The binder covered a surface of YhjD, from Paenibacillus, made up of a β-strand bearing basic and hydrophobic side chains, the helix that follows it, and a nearby loop.

Target sequence: MTNKKVLDNKHKAPLPSEEDAGLIKMCVLLTLVLDVLERDIRIMNISPLKMPDLYIRSLTEVQQRITVQLAETKARMKRQGVKIYSEIRNHEGVEVLYVCRGYQRRFFMLSSFARSEVRRKLGYYLGIDLTQDYAPL

Starting minibinder, 74 residues: MSEEVTFESLIAFFEKFYEAYPTEKERGERIEKFSEEEKEFLRKGFKKLEESGDNELGHFLNESLLKKLKKVLN

The predicted pose of the binder on its target:
Amino acid sequence: MTNKKVLDNKHKAPLPSEEDAGLIKMCVLLTLVLDVLERDIRIMNISPLKMPDLYIRSLTEVQQRITVQLAETKARMKRQGVKIYSEIRNHEGVEVLYVCRGYQRRFFMLSSFARSEVRRKLGYYLGIDLTQDYAPL
Amino acid sequence: MSEEVTFESLIAFFEKFYEAYPTEKERGERIEKFSEEEKEFLRKGFKKLEESGDNELGHFLNESLLKKLKKVLN
Repeated sequence: MTNKKVLDNKHKAPLPSEEDAGLIKMCVLLTLVLDVLERDIRIMNISPLKMPDLYIRSLTEVQQRITVQLAETKARMKRQGVKIYSEIRNHEGVEVLYVCRGYQRRFFMLSSFARSEVRRKLGYYLGIDLTQDYAPL
Repeated sequence: MSEEVTFESLIAFFEKFYEAYPTEKERGERIEKFSEEEKEFLRKGFKKLEESGDNELGHFLNESLLKKLKKVLN
């Protein structure tokens, strides 16, 4: 007769879904990529490179694009009632505690998986096809 | 007895997996070759993850590899 959300007198929020976990995963991943970029830009600024400004400019443009994508992801999280309240990083991975429309959840991302996905994401923004078979010279 | 599978053992399994197979192609090929012992370990592991909630999906594999693994475990 009535659908589930209406049956609970509008007090019951939608349950967490794979879409909500996907937003958390993207938010964590994009934050990790930005952290890598910030560290590498800092190192390049103090390194004896011949043309550090060109490298830094390229990475800064990628950083800007990822910052936009992160902002869009966070805006969608806010619209869907998803908010991170704890993030802990260690050698095993990244643990995130979040609230999803009143439901408390935990998300974990394995360190090795995270590194693999950061590499993939950064390669995409740098215009590098990491699926190509590079013939050694 | 048969409840040896833990979140920590899943972490250890996949840490070795990523170390041994550094590319997505190699990981996909390795998944196709899991032994029955490895498959049973992973079936039990994913069952434990399901019992703890769906918000832990994607801990170890991207969607492409996860779909491949689920097919192999079927």

All structures and binding outcomes were computed, and none was measured. Each mutant was made from, and compared with, the best design up to that point, called the incumbent. Residues belong to the binder unless marked as the target's.

## Mutant 1

Once F7->I/L61->F was made, the predicted interaction with the target was undermined. F7, in the first helix, had rested against target F108, while loop residue L61 had only grazed target K25 and F113. The mutant could not be placed reliably on the target, so its contacts offered no explanation, and the starting design was kept.

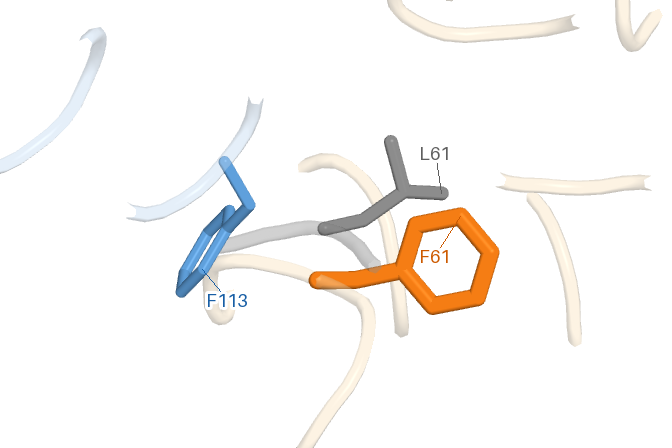
L61->F near target F113, with the old side chain in gray, the new one in orange and target residues in blue. Here and below, any dashes link polar atoms that lie close in one sampled model; only those that persist from model to model count as bonds in the text.

## Mutant 2

In silico, the L57->E mutant's affinity improved over the incumbent. L57, in the binder's strand, had made no lasting contact. E57 formed a salt bridge with target R105, hydrogen-bonded to target Y98, lay against target F107 and paired its backbone with target R106 and F108.

The binder shifted, giving D54 and N55 hydrogen bonds to target R105 and R106, while E15 and H59 each lost one. A charge suited to this basic patch probably helped extend the pairing between the strands. E57 was carried forward.

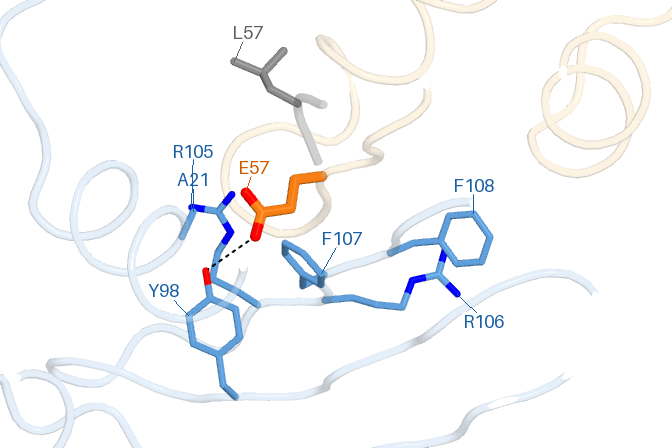
L57->E among target Y98 and R105 to F108, with the old binder overlaid on the new pose.

## Mutant 3

The P22->M/E57->L mutant was predicted to lose affinity and was set aside. Loop residue P22 had no stable contact, whereas E57 had secured the strand. No dependable pose emerged, but reversing the previous gain was the simplest explanation.

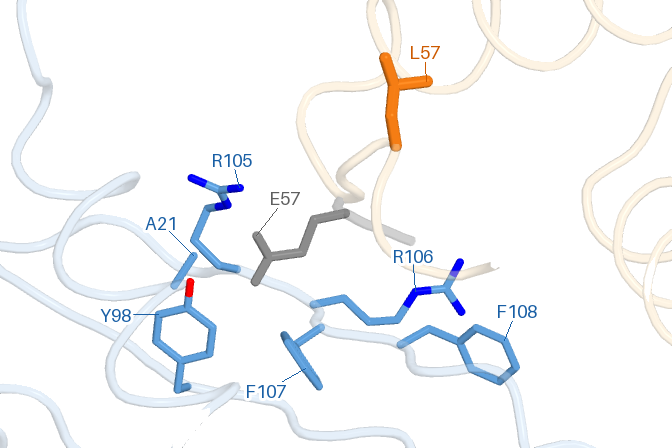
E57->L near target Y98 and R105, overlaid on the earlier design's pose.

## Mutant 4

With R27->T/F60->M, the modelled interaction was severely weakened. R27 had only brushed target S116, but F60, just past the strand, had sat against target F108 and L110. A flexible methionine may have replaced that ring poorly, although the pose was uncertain and neither substitution was tested alone.

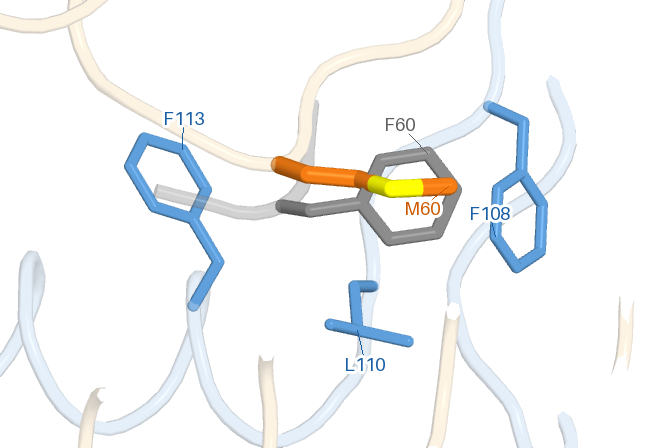
F60->M beside target F108, L110 and F113.

## Mutant 5

The computed affinity of Y18->R/F60->W fell far below the incumbent's. Y18, in the first helix, had covered target L110, S112 and F113, adjoining the patch under F60. Adding charge at one site and bulk at the other may have disrupted this largely hydrophobic contact, but no reliable pose was available to show it.

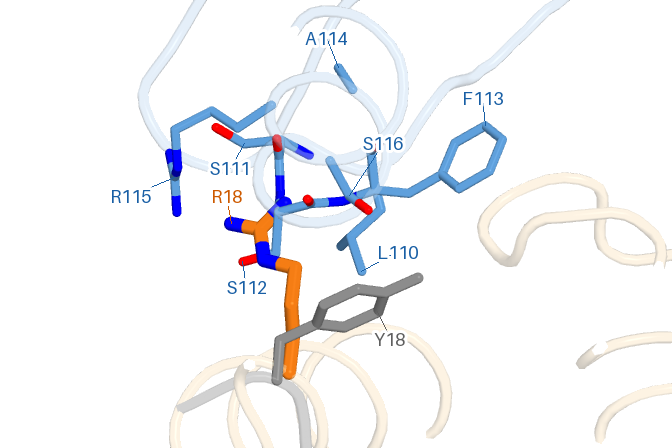
Y18->R near target L110, S112 and F113, overlaid on the earlier design's pose.

## Mutant 6

The I11->Y mutant was expected to lose much of the incumbent's affinity. I11 had reached from the first helix to target F108 and L110, and this single substitution left the binder without a well-defined placement. The larger, rigid ring probably did not fit the space available.

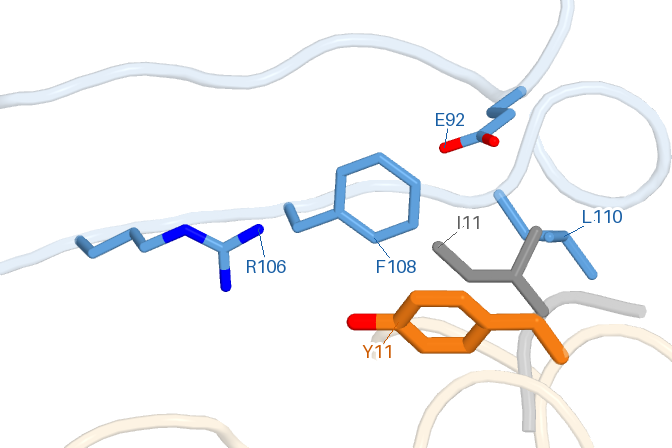
I11->Y near target E92, F108 and L110.

## Mutant 7

Once I11->K/E24->Y/E57->L was made, the predicted interaction weakened. K11 kept the packing against target F108 and L110 and added a salt bridge to target E92. In the second helix, Y24 exchanged a salt bridge with target R120 for packing on it and hydrogen bonds to target S116 and E117.

L57, however, disengaged, and in the shifted pose D54 and N55 lost their backbone hydrogen bonds. The shorter strand pairing plausibly outweighed the new contacts.

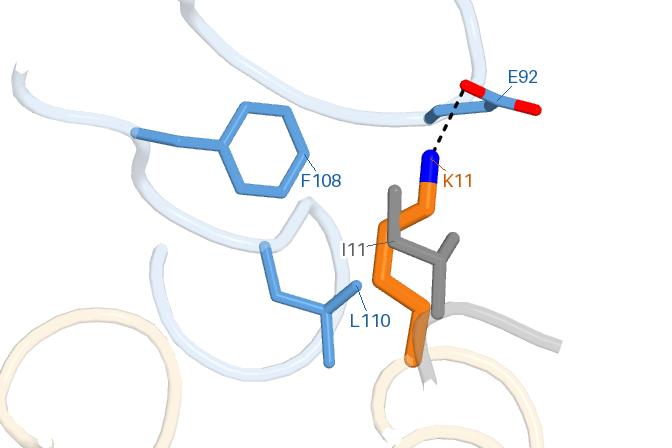
I11->K beside target E92, F108 and L110.

## Mutant 8

In silico, the affinity of E24->Y/E56->M declined relative to the incumbent. Y24 again contacted target S116, E117 and R120, while M56 lost the packing and salt bridge that E56 had made with target R106. The binder moved, and D54, N55 and E57 lost hydrogen bonds. New contacts, including a salt bridge from D54 to target R106, apparently did not compensate.

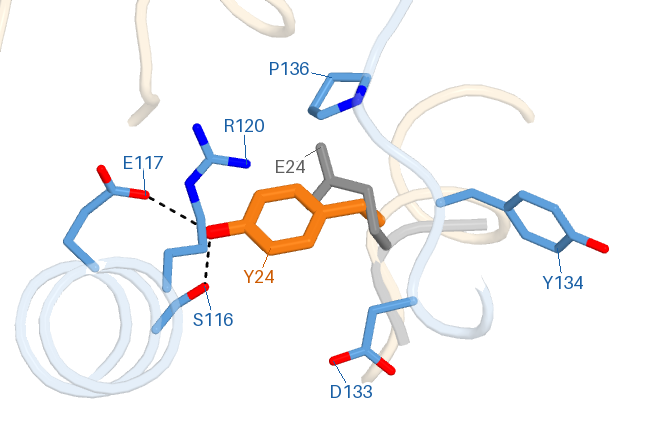
E24->Y beside target S116, E117 and R120.

## Mutant 9

The H59->V mutant was predicted to lose affinity sharply. H59 had lain against target F107 and F113 and paired its backbone with target F108 and L110. Valine generally suits strands, yet this mutant had no trustworthy pose, leaving the cause unclear.

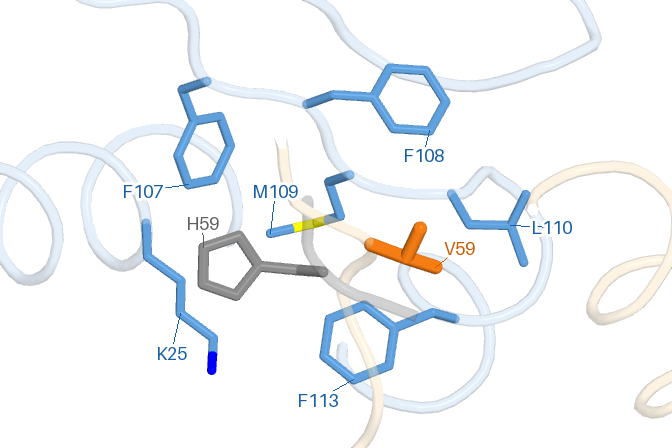
H59->V near target F107 and F113, overlaid on the earlier design's pose.

## Mutant 10

With Y18->T/N62->I, the modelled interaction was greatly undermined. Loop residue N62 had only skimmed target F113, E117 and R120, whereas Y18 had packed steadily. Threonine was perhaps too short to replace the ring, though the complex was too uncertain to confirm this.

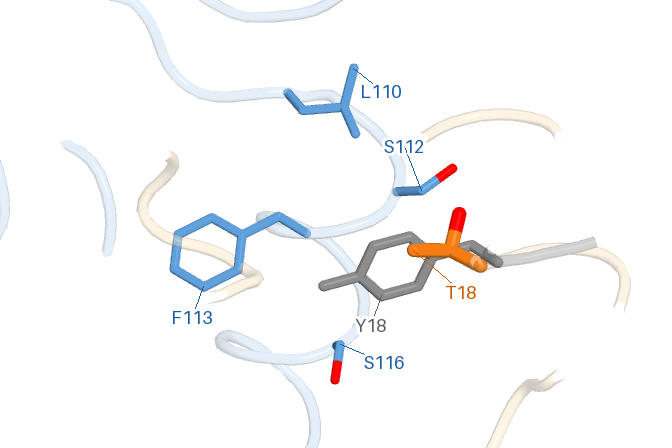
Y18->T near target L110, S112 and F113, overlaid on the earlier design's pose.

## Mutant 11

The computed affinity of F7->W/E56->Y improved over the incumbent. W7 lay against target F108, as F7 had. Y56 gave up the salt bridge with target R106 but still packed against it. Aromatic rings pair well with arginine, which may explain why tyrosine held a contact that methionine had lost. Both substitutions were carried forward, their separate contributions unknown.

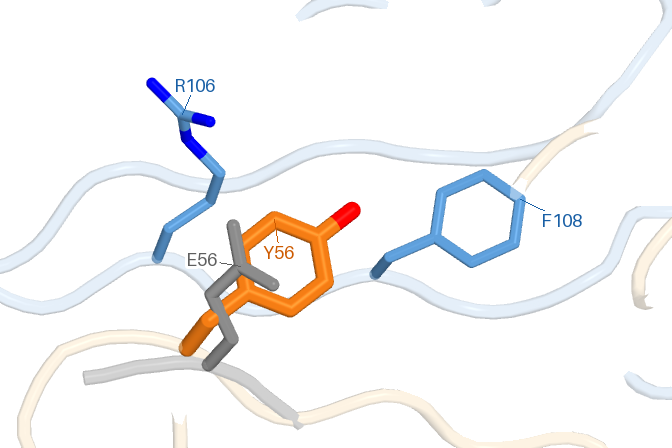
E56->Y beside target R106 and F108.

## Mutant 12

The D54->E/Y56->E/H59->D mutant was expected to bind far more weakly. D54 had contacted target L15 and R105, Y56 target R106, and H59 the rings of target F107 and F113. No convincing pose was found. Placing aspartate against those rings was a plausible cost, as was removing the tyrosine.

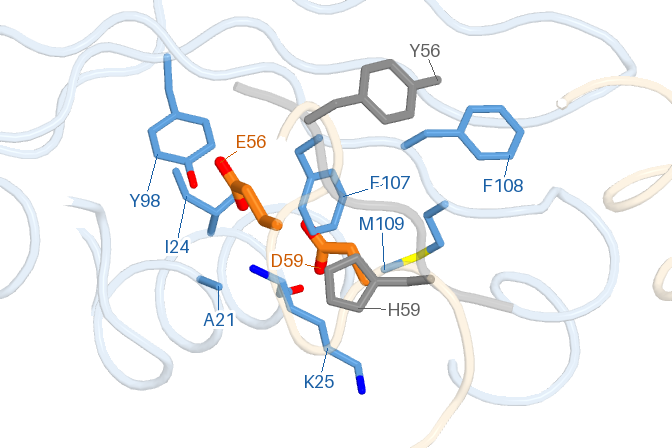
H59->D and Y56->E with target K25, F107 and F108, overlaid on the earlier design's pose.

## Mutant 13

Once W7->K/E15->N/N62->R was made, the predicted interaction was strengthened. K7 traded packing on target F108 for a salt bridge with target E95. N15 hydrogen-bonded to target S112, where E15 had made only glancing contacts nearby, and R62 lay against target R120 despite their like charges.

I11 and F14 also gained packing on target E92 and L110, respectively. Better-matched polar contacts around the hydrophobic patch may have helped, and all three substitutions were retained.

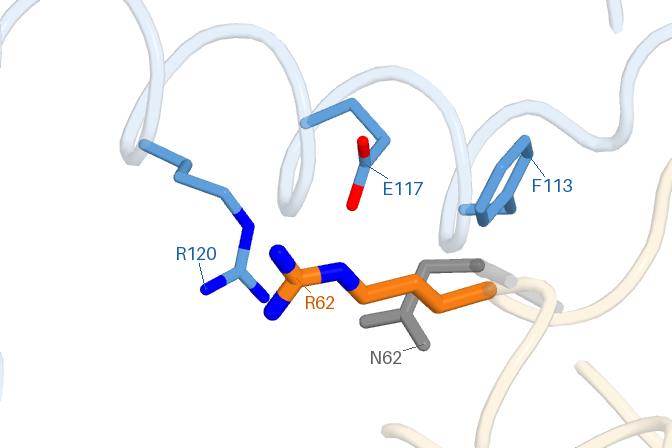
N62->R beside target F113, E117 and R120.

## Mutant 14

In silico, the affinity of Y18->R/E57->R dropped steeply. The mutant lacked both the ring that covered target L110 and F113 and the carboxylate that bonded to target Y98. Its placement was unresolved, but repulsion between R57 and target R105 could have added to those losses.

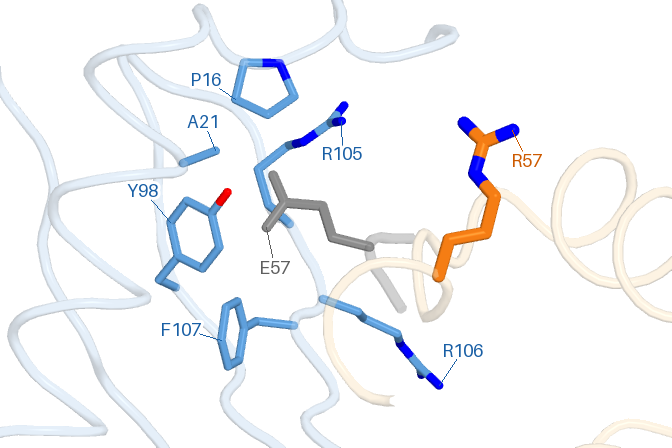
E57->R near target Y98 and R105, overlaid on the earlier design's pose.

## Mutant 15

The G58->A/H59->V mutant was predicted to gain affinity and became the incumbent. A58 packed against target F108, which glycine had scarcely reached. V59 preserved the histidine's backbone pairing and its contacts with target F107 and F113, while E57 stopped packing on target Y98.

H59->V alone had fared very badly in mutant 9. Alanine may have stiffened the strand enough to accommodate valine, but positions 7, 15, 56 and 62 had also changed since then.

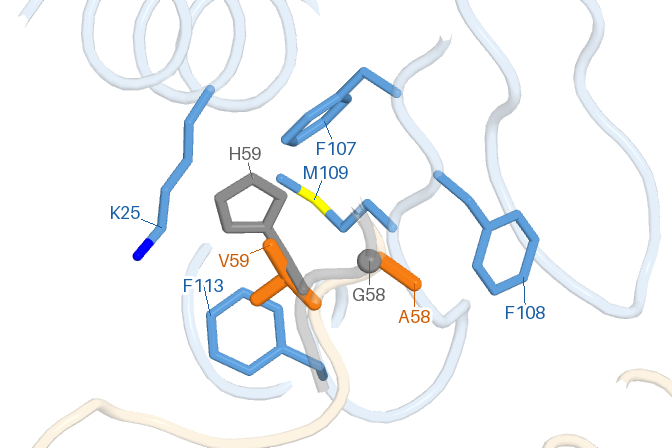
G58->A/H59->V beside target F107, F108 and F113.

## Mutant 16

With Y18->I/D54->L/A58->K, the modelled interaction was much weaker. I18 still touched target S112 and F113 but no longer reached target L110 or S116. L54 lost the backbone hydrogen bond to target R105, while K58 stayed against target F108. Reduced contact at positions 18 and 54 was a likely cause.

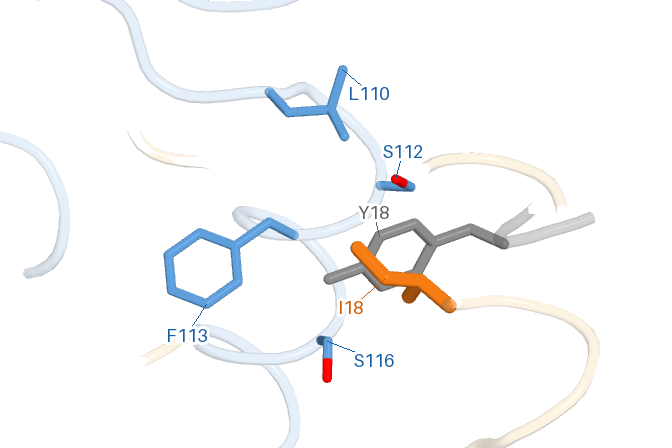
Y18->I beside target L110, S112, F113 and S116.

## Mutant 17

The computed affinity of Y18->R/R27->L declined greatly. Like isoleucine, R18 kept target S112 and F113 but lost target L110 and S116, and L27 gave up a marginal contact with target S116. Elsewhere, R62 left target F113 and K7 approached the like-charged target R106. The recurring loss suggested that the breadth of the tyrosine ring mattered.

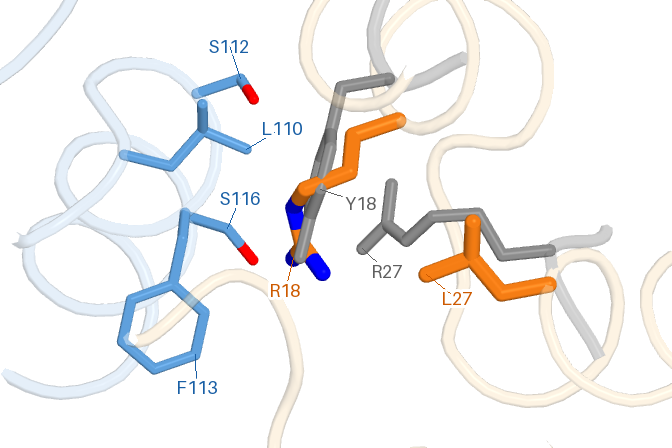
Y18->R/R27->L with target L110, S112, F113 and S116.

## Mutant 18

The V59->I/F60->W mutant was predicted to suffer a large loss of affinity. I59 merely packed on target L110, losing valine's backbone bonds and aromatic neighbours. W60 took over the backbone bond to target F108, and its side chain lay against target K25, F107, M109 and F113 instead of target F108 and L110. The bulkier pair appeared to have pushed the strand out of register.

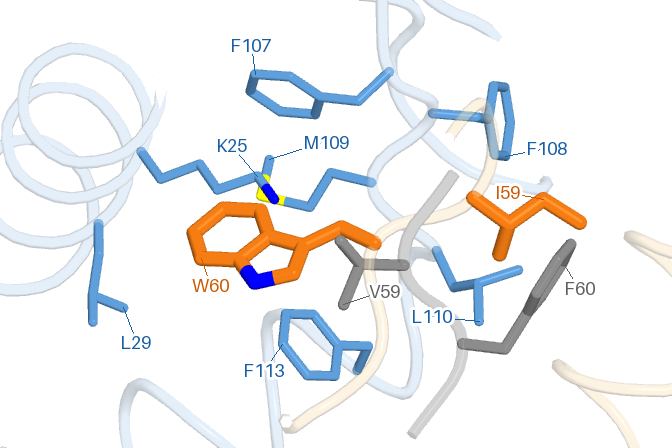
V59->I/F60->W among target K25, F107 to L110, and F113.

## Final design

Mutant 15 was the best overall, with predicted binding far better than that of the start. It carried F7->K/E15->N/E56->Y/L57->E/G58->A/H59->V/N62->R.

Final sequence: MSEEVTKESLIAFFNKFYEAYPTEKERGERIEKFSEEEKEFLRKGFKKLEESGDNYEAVFLRESLLKKLKKVLN

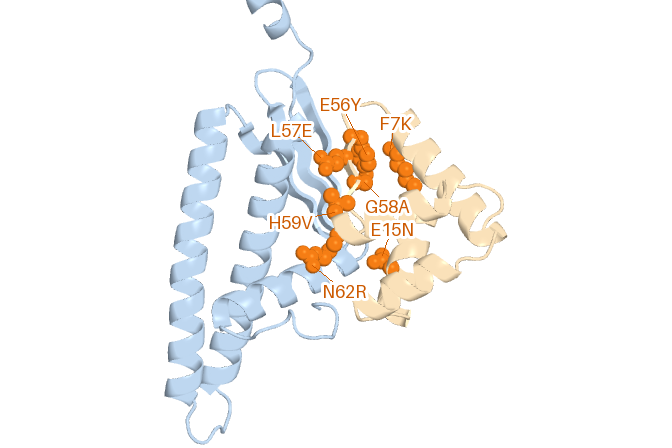
The whole final complex, with the target in pale blue, the binder in pale orange and side chains that differ from the start as orange spheres.

## What the target favored

The predictions favored extended backbone hydrogen bonding from binder positions 54, 55, 57 and 59 to the target strand between R105 and L110. Glutamate at 57 was the only substitution shown to help on its own, although its side-chain bonds to target Y98 and R105 were absent from the final model. The preferred strand also placed tyrosine at 56 against target R106, alanine at 58 against target F108, and valine at 59 against target F107 and F113, with valine's success depending on context.

Over target F108, L110 and F113, the models favored a compact aliphatic residue at 11, tyrosine at 18 and phenylalanine at 60, supported by F14. Polar side chains suited the rim, with lysine at 7, asparagine at 15 bonding to target S111 and S112, and arginine at 62 pairing with target E117.

The predictions argued against replacing Y18 or F60, placing a bulky ring at 11, or using leucine or arginine at 57 or aspartate at 59, though most of this evidence came from combined substitutions. Mutants that gained peripheral contacts while shortening the strand pairing were also predicted to bind more weakly.